Substitutions in a nanobody against an HPt domain protein

Target, an HPt domain-containing protein from Planctomycetota: MRLLNFEMMTNLQNTEPLTNDNNLNLYATLSIFVTKAPRLMDCIQETIKSENITELEEYAAKLIIFSDNAQLEGFTQRVKNLIIAARENNFHIAEKEVESLRESFEKMTKMVCSAI

Starting nanobody, numbered sequentially along the chain: DVQLVESGGGLVQPGGSLRLSCAASGRTFSTSAMGWFRQAPGKAREFVVAILRDGTILDAVSLEGRFTISRDNAKNTVYLQINSLRPEDTAVYYCASSPRGGGFWVVFEDAYAYWGQGTLVTVSS

In silico complex, binder last:
Amino acid sequence: MRLLNFEMMTNLQNTEPLTNDNNLNLYATLSIFVTKAPRLMDCIQETIKSENITELEEYAAKLIIFSDNAQLEGFTQRVKNLIIAARENNFHIAEKEVESLRESFEKMTKMVCSAI
Amino acid sequence: DVQLVESGGGLVQPGGSLRLSCAASGRTFSTSAMGWFRQAPGKAREFVVAILRDGTILDAVSLEGRFTISRDNAKNTVYLQINSLRPEDTAVYYCASSPRGGGFWVVFEDAYAYWGQGTLVTVSS
């Protein structure tokens, strides 16, 4: 997976890039999220198939940490909704949510990659 | 918990102007990033403009500066001023909120936890 860089970020926004210490830290948290999220979503999908709620919550909590650090509040809320669905034994909804999260992740990374 | 209500949509002639409003409820409005998105019929929803917690504005370059966001923290309201309206601006316009501020992710829908139901803007002669 490609490492995100500053030039790619400026192409995702208008022509005025974010340029302070919080923005540099946010770039690092973005890189971590992009690197870690695919495996975590795969693990979550496997725990849905096996109906292993304990492991599902562990993987989802890690995914939440990374998405929250990247300030992806919408993504974070959708992972929380996935946990709620699994706790209610609605694994069909949980599976639909992880599929939707993967599509959103691919959309975000595709837009970043197209800026190269 | 944030609730967002857009208003101000309607039928406008090409070359006209329109001001949309988004009234927000909740306690974190002044520290939230606020964004406007739009969805034309049969198209994916796309980013229009956002205002970050610090007042920084980010807009879609393809819209040529015709879309201006402003925020009134006293009224918990954001505005979208749309100028020089064109038929291709016809869309449902959505307000979105990221109470944690969103960072540079504000161009993506998944930066935003809260969404309004949208207001329709139709541009035709």
């Amino acid at each position: 997976m490609r490492l995100l860089n500053f030039e790619m970020m400026t192409n995702l926004q208008n022509t005025e890039p974010l340029t302070n210490d919080n923005n540099l830290n946010l770039y690092a948290t973005l890189s971590i999220f992009v690197t870690k999220a695919p495996r975590l979503m795969d693990c979550i999908q496997e725990t849905i198939k096996s109906e292993n709620i304990t492991e599902l919550e562990e993987y989802a909590a890690k995914l939440i940490i990374f998405s929250d650090n990247a300030q992806l509040e919408g993504f974070t809320q959708r992972v929380k909704n996935l946990i709620i669905a699994a706790r209610e034994n609605n694994f069909h909804i949980a599976e639909k949510e992880v599929e939707s999260l993967r599509e959103s992740f691919e959309k975000m990374t595709k837009m970043v990659c197209s800026a190269i | 918990d944030v609730q967002l209500v857009e208003s101000g949509g309607g039928l406008v002639q090409p070359g006209g102007s329109l001001r949309l409003s988004c009234a927000a409820s909740g306690r974190t409005f002044s520290t939230s990033a606020m964004g406007w998105f739009r969805q034309a019929p049969g198209k994916a929803r796309e980013f229009v403009v956002a205002i970050l917690r610090d007042g920084t504005i980010l807009d879609a370059v393809s819209l040529e500066g015709r879309f201006t966001i402003s925020r009134d923290n006293a009224k918990n309201t954001v505005y979208l001023q749309i100028n020089s309206l064109r038929p291709e601006d016809t869309a449902v316009y959505y307000c979105a909120s990221s109470p944690r501020g969103g960072g540079f992710w504000v161009v993506f829908e998944d930066a935003y936890a809260y969404w309004g139901q949208g207001t329709l803007v139709t541009v035709s002669s």

All structures and binding changes here come from computational prediction, not measurement.

1. Q: The binder's A111, in CDR3, grazes target Q71 through G74. What does A111Y do? A: Predicted binding is essentially unchanged, so the starting design remains the incumbent. The tyrosine rests against Q71, but the binder shifts and its S98 and R100 lose hydrogen bonds to target E73. Gains and losses may cancel.

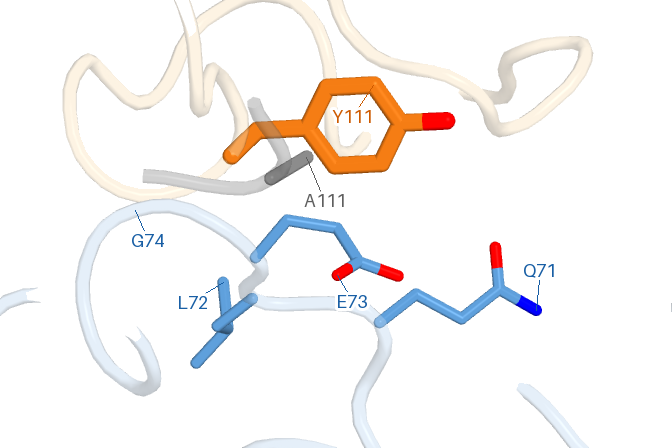
A111Y beside target Q71 through G74, with the old side chain gray, the new one orange and the target blue. The close-ups each come from a single predicted structure, whose polar contacts are dashed; some don't hold up in repeat predictions, and the text doesn't count them.

2. Q: In CDR3, F104 lies against target L18, L26, Y27 and L30, and F108 against M108 and M111. How do F104I and F108Y fare together? A: They are predicted to destabilize the complex. The model cannot place this variant reliably. A smaller side chain or an added hydroxyl could suit these greasy surfaces poorly.

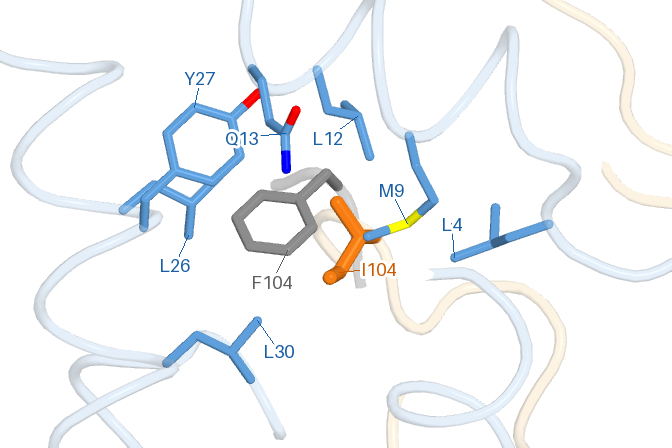
F104I with target residues including L26, Y27 and L30.

3. Q: D59, in CDR2, brushes target N14. What follows from D59Y? A: Predicted binding is reduced. The tyrosine finds no lasting partner, and the binder moves, separating its F104 from target L26, which may explain the cost.

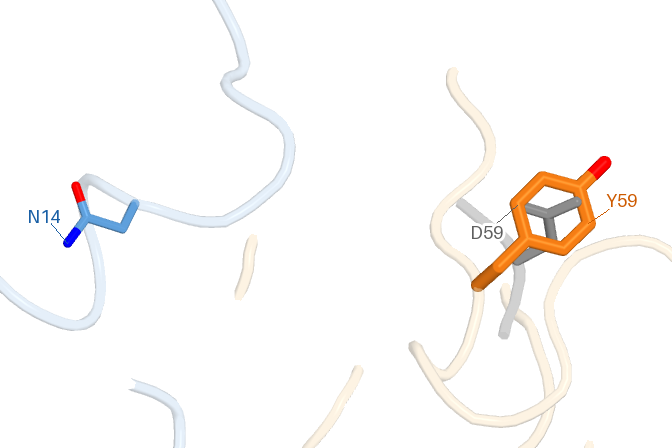
D59Y near target N14.

4. Q: Binder F108 contacts target M108 and M111. In the same loop, D110 forms a salt bridge with target R78, hydrogen-bonds to S104 and pairs backbones with G74 and F75. What of F108N with D110I? A: The pair is computed to be unfavorable. No dependable structure emerges. Losing either the aromatic ring or the charge could be responsible.

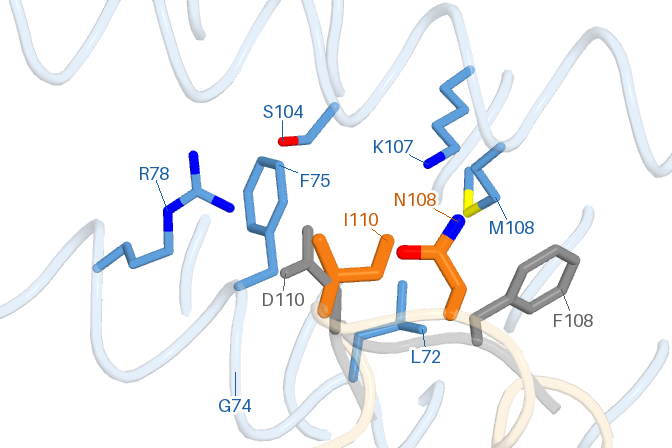
D110I and F108N with target F75, R78, S104 and M108.

5. Q: L52, in CDR2, has no consistent target partner, while the backbone of G103, in CDR3, hydrogen-bonds to target Q71. How does L52N with G103Y compare? A: It is predicted to impair binding. The binder's placement becomes uncertain, leaving no contacts to explain why.

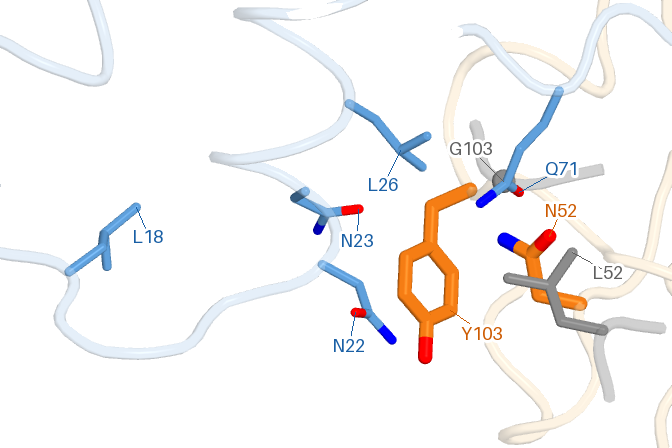
G103Y and L52N with target N22, N23, L26 and Q71.

6. Q: In CDR3, S98 hydrogen-bonds to target E73, and Y112 skims G74. What happens with S98D and Y112H? A: Predicted binding is greatly reduced. No reliable arrangement is found. Repulsion between the new aspartate and E73 is plausible, though the histidine may contribute.

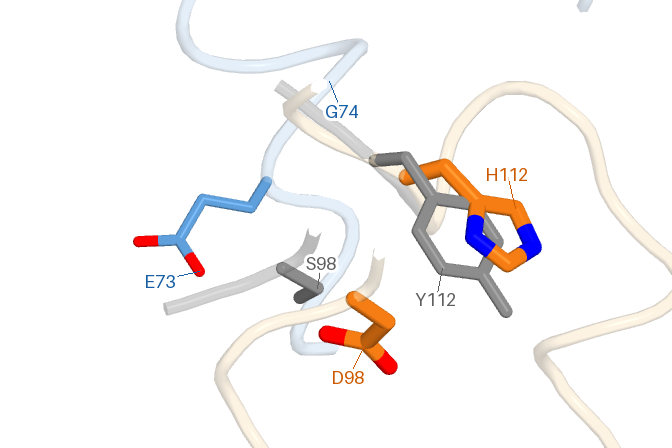
S98D and Y112H near target E73 and G74.

7. Q: E109, in CDR3, makes no steady contact, whereas its neighbor D110 engages target R78 and S104. What is the effect of E109D with D110S? A: The variant is predicted to destabilize the complex. Its binding geometry is unresolved. Serine may give up the salt bridge without offering anything in return.

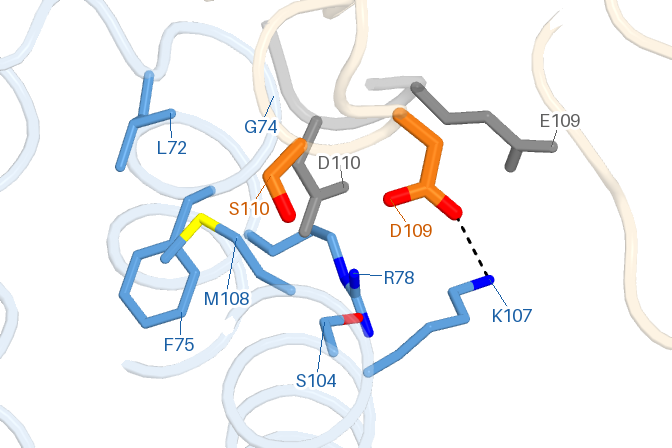
D110S and E109D with target F75, R78 and S104.

8. Q: R100, in CDR3, forms a salt bridge with target D68 and contacts E73; G101 lightly meets Q71 and E73. Where do R100K and G101L lead? A: The combination is computed to be unfavorable, so the starting design still stands. The model settles on no clear placement. Lysine may not reproduce arginine's hydrogen bonds, or leucine may restrict the loop.

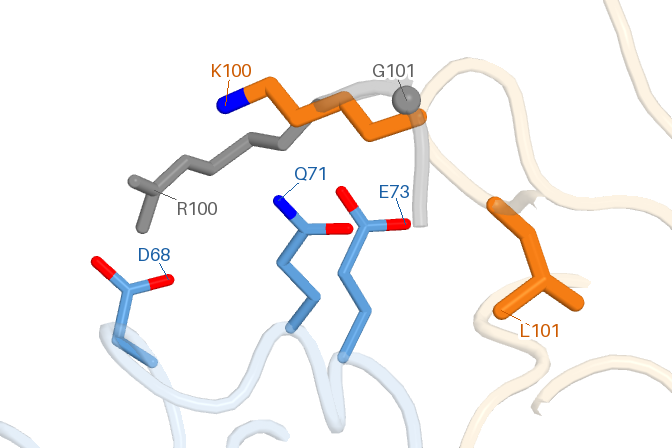
R100K and G101L near target D68, Q71 and E73.

9. Q: Binder G103 bonds through its backbone to target Q71. W105, also in CDR3, contacts L30, A70, L72 and M108 and hydrogen-bonds to A70's backbone. What about G103M with W105I? A: Predicted binding is improved, and this variant becomes the incumbent. The binder shifts, setting M103 against target N23 and I105 against L26, L30 and L72. A compact aliphatic side chain may fit these leucines better, although neither substitution is tested alone.

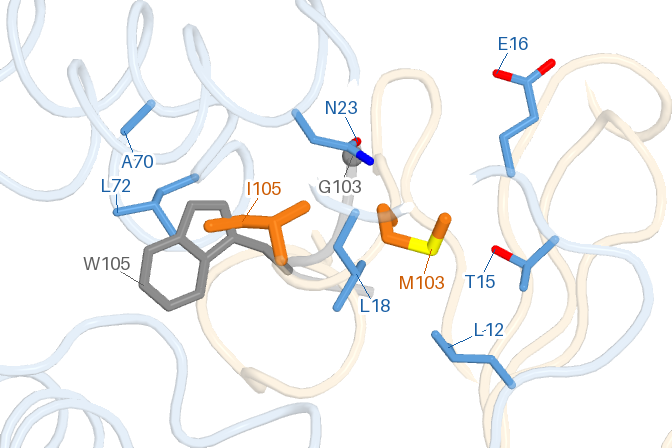
W105I and G103M with target residues including N23, A70 and L72.

10. Q: In the incumbent's CDR3, M103 touches target N23, V107 touches F6, and D110 holds R78 and S104. What do M103G, V107L and D110F do? A: Together they are predicted to stabilize the complex, and all are carried forward. G103 makes only glancing contacts, while L107 reaches target M8 and L12. F110 nestles among L72, F75, L101, S104, F105 and M108, keeping the backbone bonds to E73 through F75. Filling this largely hydrophobic pocket may outweigh the lost salt bridge.

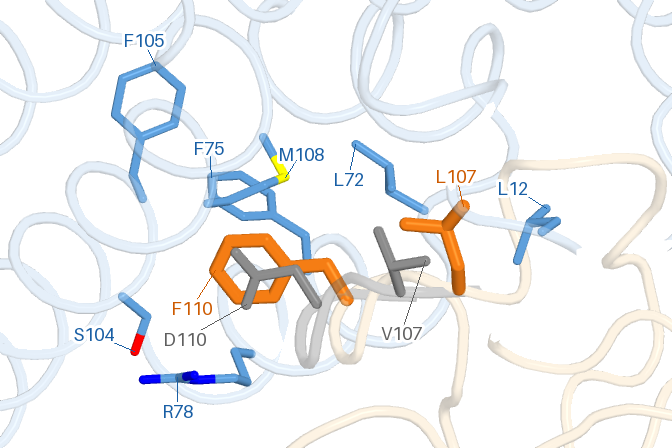
D110F and V107L with target L12, L72, F75, F105 and M108.

11. Q: Binder D59 now pairs backbones with target Q13, and A111 still grazes Q71 through G74. How do D59N and A111K fare? A: They are predicted to improve binding, giving a new incumbent. N59 preserves the Q13 contacts. K111 forms a salt bridge with target E73 and hydrogen-bonds to the backbone of Q71, E73 and G74. These additions may help, but so may removing the charge at binder position 59.

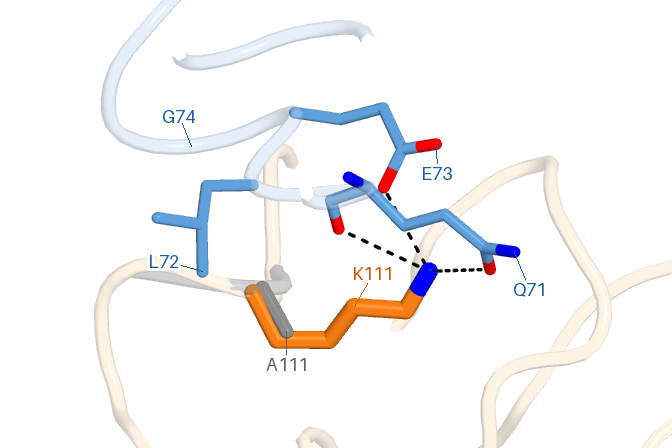
A111K beside target Q71 through G74.

12. Q: With binder K111 making that salt bridge and those hydrogen bonds, what does K111Y do? A: It is computed to be favorable and joins the incumbent. Y111 lies against target Q71, and binder G101 and F110 gain backbone hydrogen bonds to Q71 and E73, respectively. The loop may sit better as a result. Tyrosine here makes little difference in the first variant, so its value apparently depends on the surrounding residues.

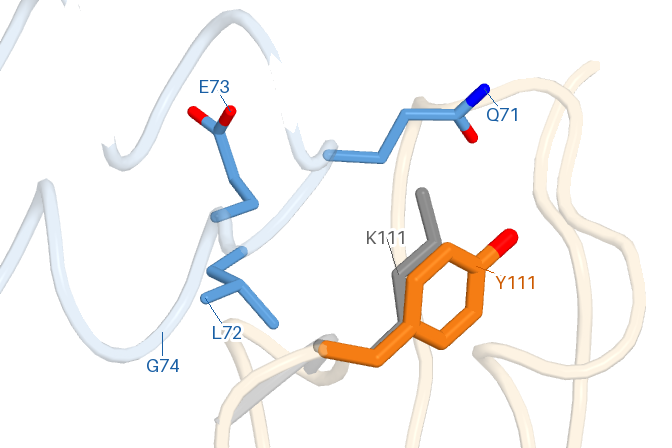
K111Y beside target Q71 through G74.

13. Q: In CDR3, G101's backbone bonds to target Q71, and A113 touches E73. What comes of G101S with A113S? A: Predicted binding is about the same, and the incumbent stays. S101 hydrogen-bonds to Q71 and S113 still meets E73, so the serines seem to add little.

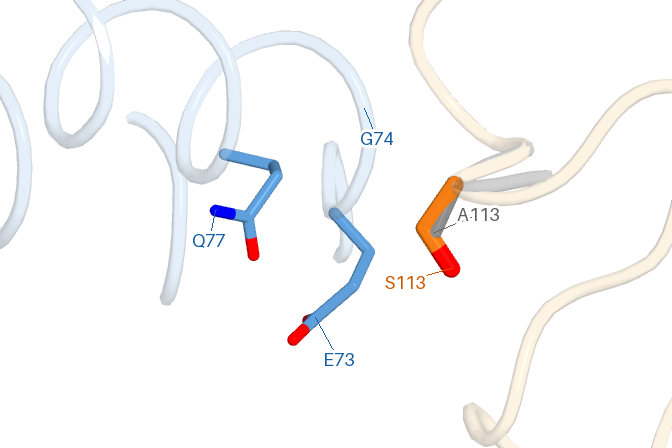
A113S near target E73, G74 and Q77.

14. Q: Binder F110 occupies the pocket lined by target L72, F75, L101, F105 and M108. What does F110Y change? A: It is predicted to impair binding severely. Y110 keeps the backbone bonds and hydrogen-bonds to target S104, but loses the hydrophobic contacts. The hydroxyl probably prevents the ring from seating in the pocket.

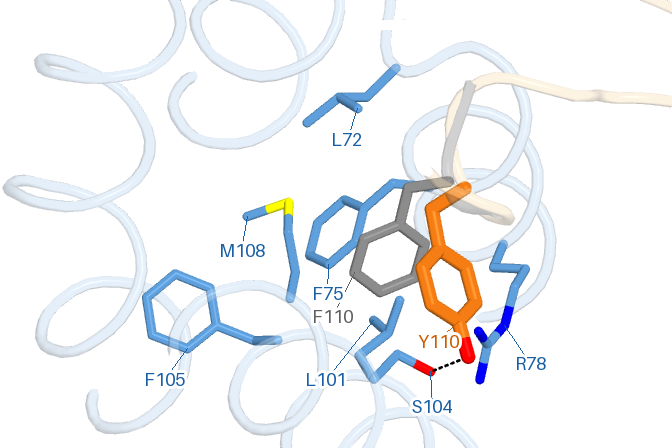
F110Y with target L72, F75, L101, S104, F105 and M108.

15. Q: Binder I105 contacts target L26, L30 and L72, and F110 fills the neighboring pocket. What if I105W and F110D restore the starting residues? A: Predicted binding falls sharply. The complex can no longer be modelled with confidence. The incumbent probably relies on one or both of these hydrophobic fits.

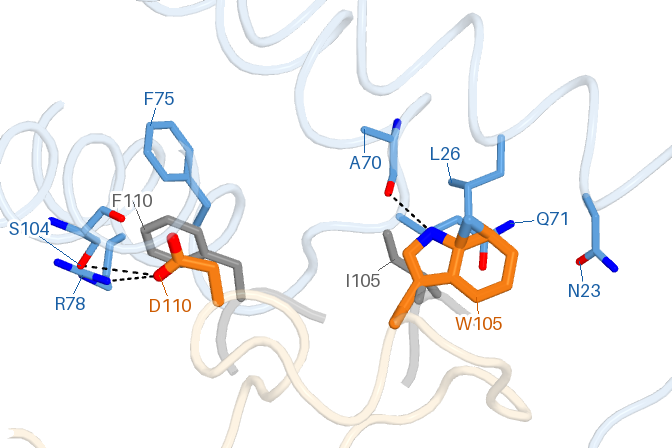
F110D and I105W with target L26, A70, F75, R78 and S104.

16. Q: Binder L107 rests against target N11 and L12. How does L107M compare? A: Predicted binding is virtually unchanged, and leucine is retained. Methionine still reaches L12, suggesting that either nonpolar side chain can serve here.

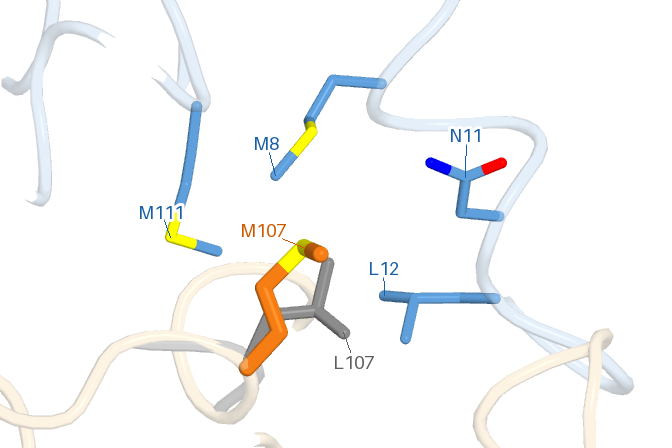
L107M with target M8, N11, L12 and M111.

The best design overall is variant 12, carrying D59N, W105I, V107L, D110F and A111Y. Its interface is modelled confidently, and its predicted binding is far better than that of the starting nanobody.

Final sequence: DVQLVESGGGLVQPGGSLRLSCAASGRTFSTSAMGWFRQAPGKAREFVVAILRDGTILNAVSLEGRFTISRDNAKNTVYLQINSLRPEDTAVYYCASSPRGGGFIVLFEFYYAYWGQGTLVTVSS

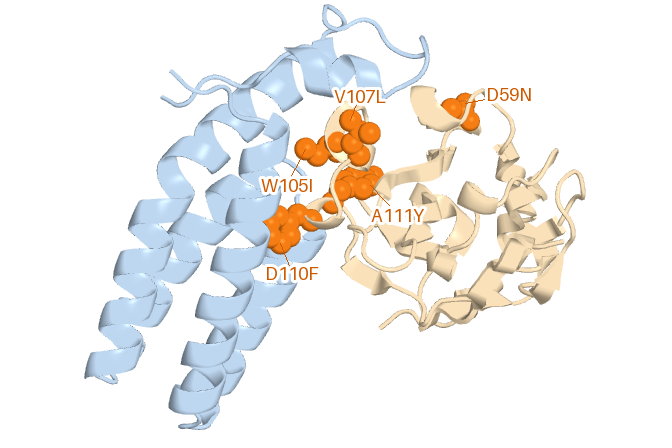
The final complex, with the target pale blue, the binder pale orange and side chains that differ from the start as orange spheres.

For this target, the predictions favor a CDR3 that lays hydrophobic side chains against the helices. The clearest preference is phenylalanine at binder position 110, in the pocket around target F75, L101 and F105. Binder F104 and I105 cover the patch around target L26 and L30, F108 meets target M108 and M111, and leucine or methionine at 107 reaches target L12.

Polar contacts border this core. Binder R100 engages target D68 and E73, and the backbones of binder G101, G102 and F110 bond to the target's Q71 through F75 stretch, where binder Y111 also rests. Binder N59 and framework V61 pair backbones with target Q13 and N11.

The predictions argue against tyrosine at binder positions 110 and 59. Less certainly, because these substitutions come in pairs, they discourage an acid at 98 near target E73, replacing R100, F104 or F108, and returning to W105 and D110.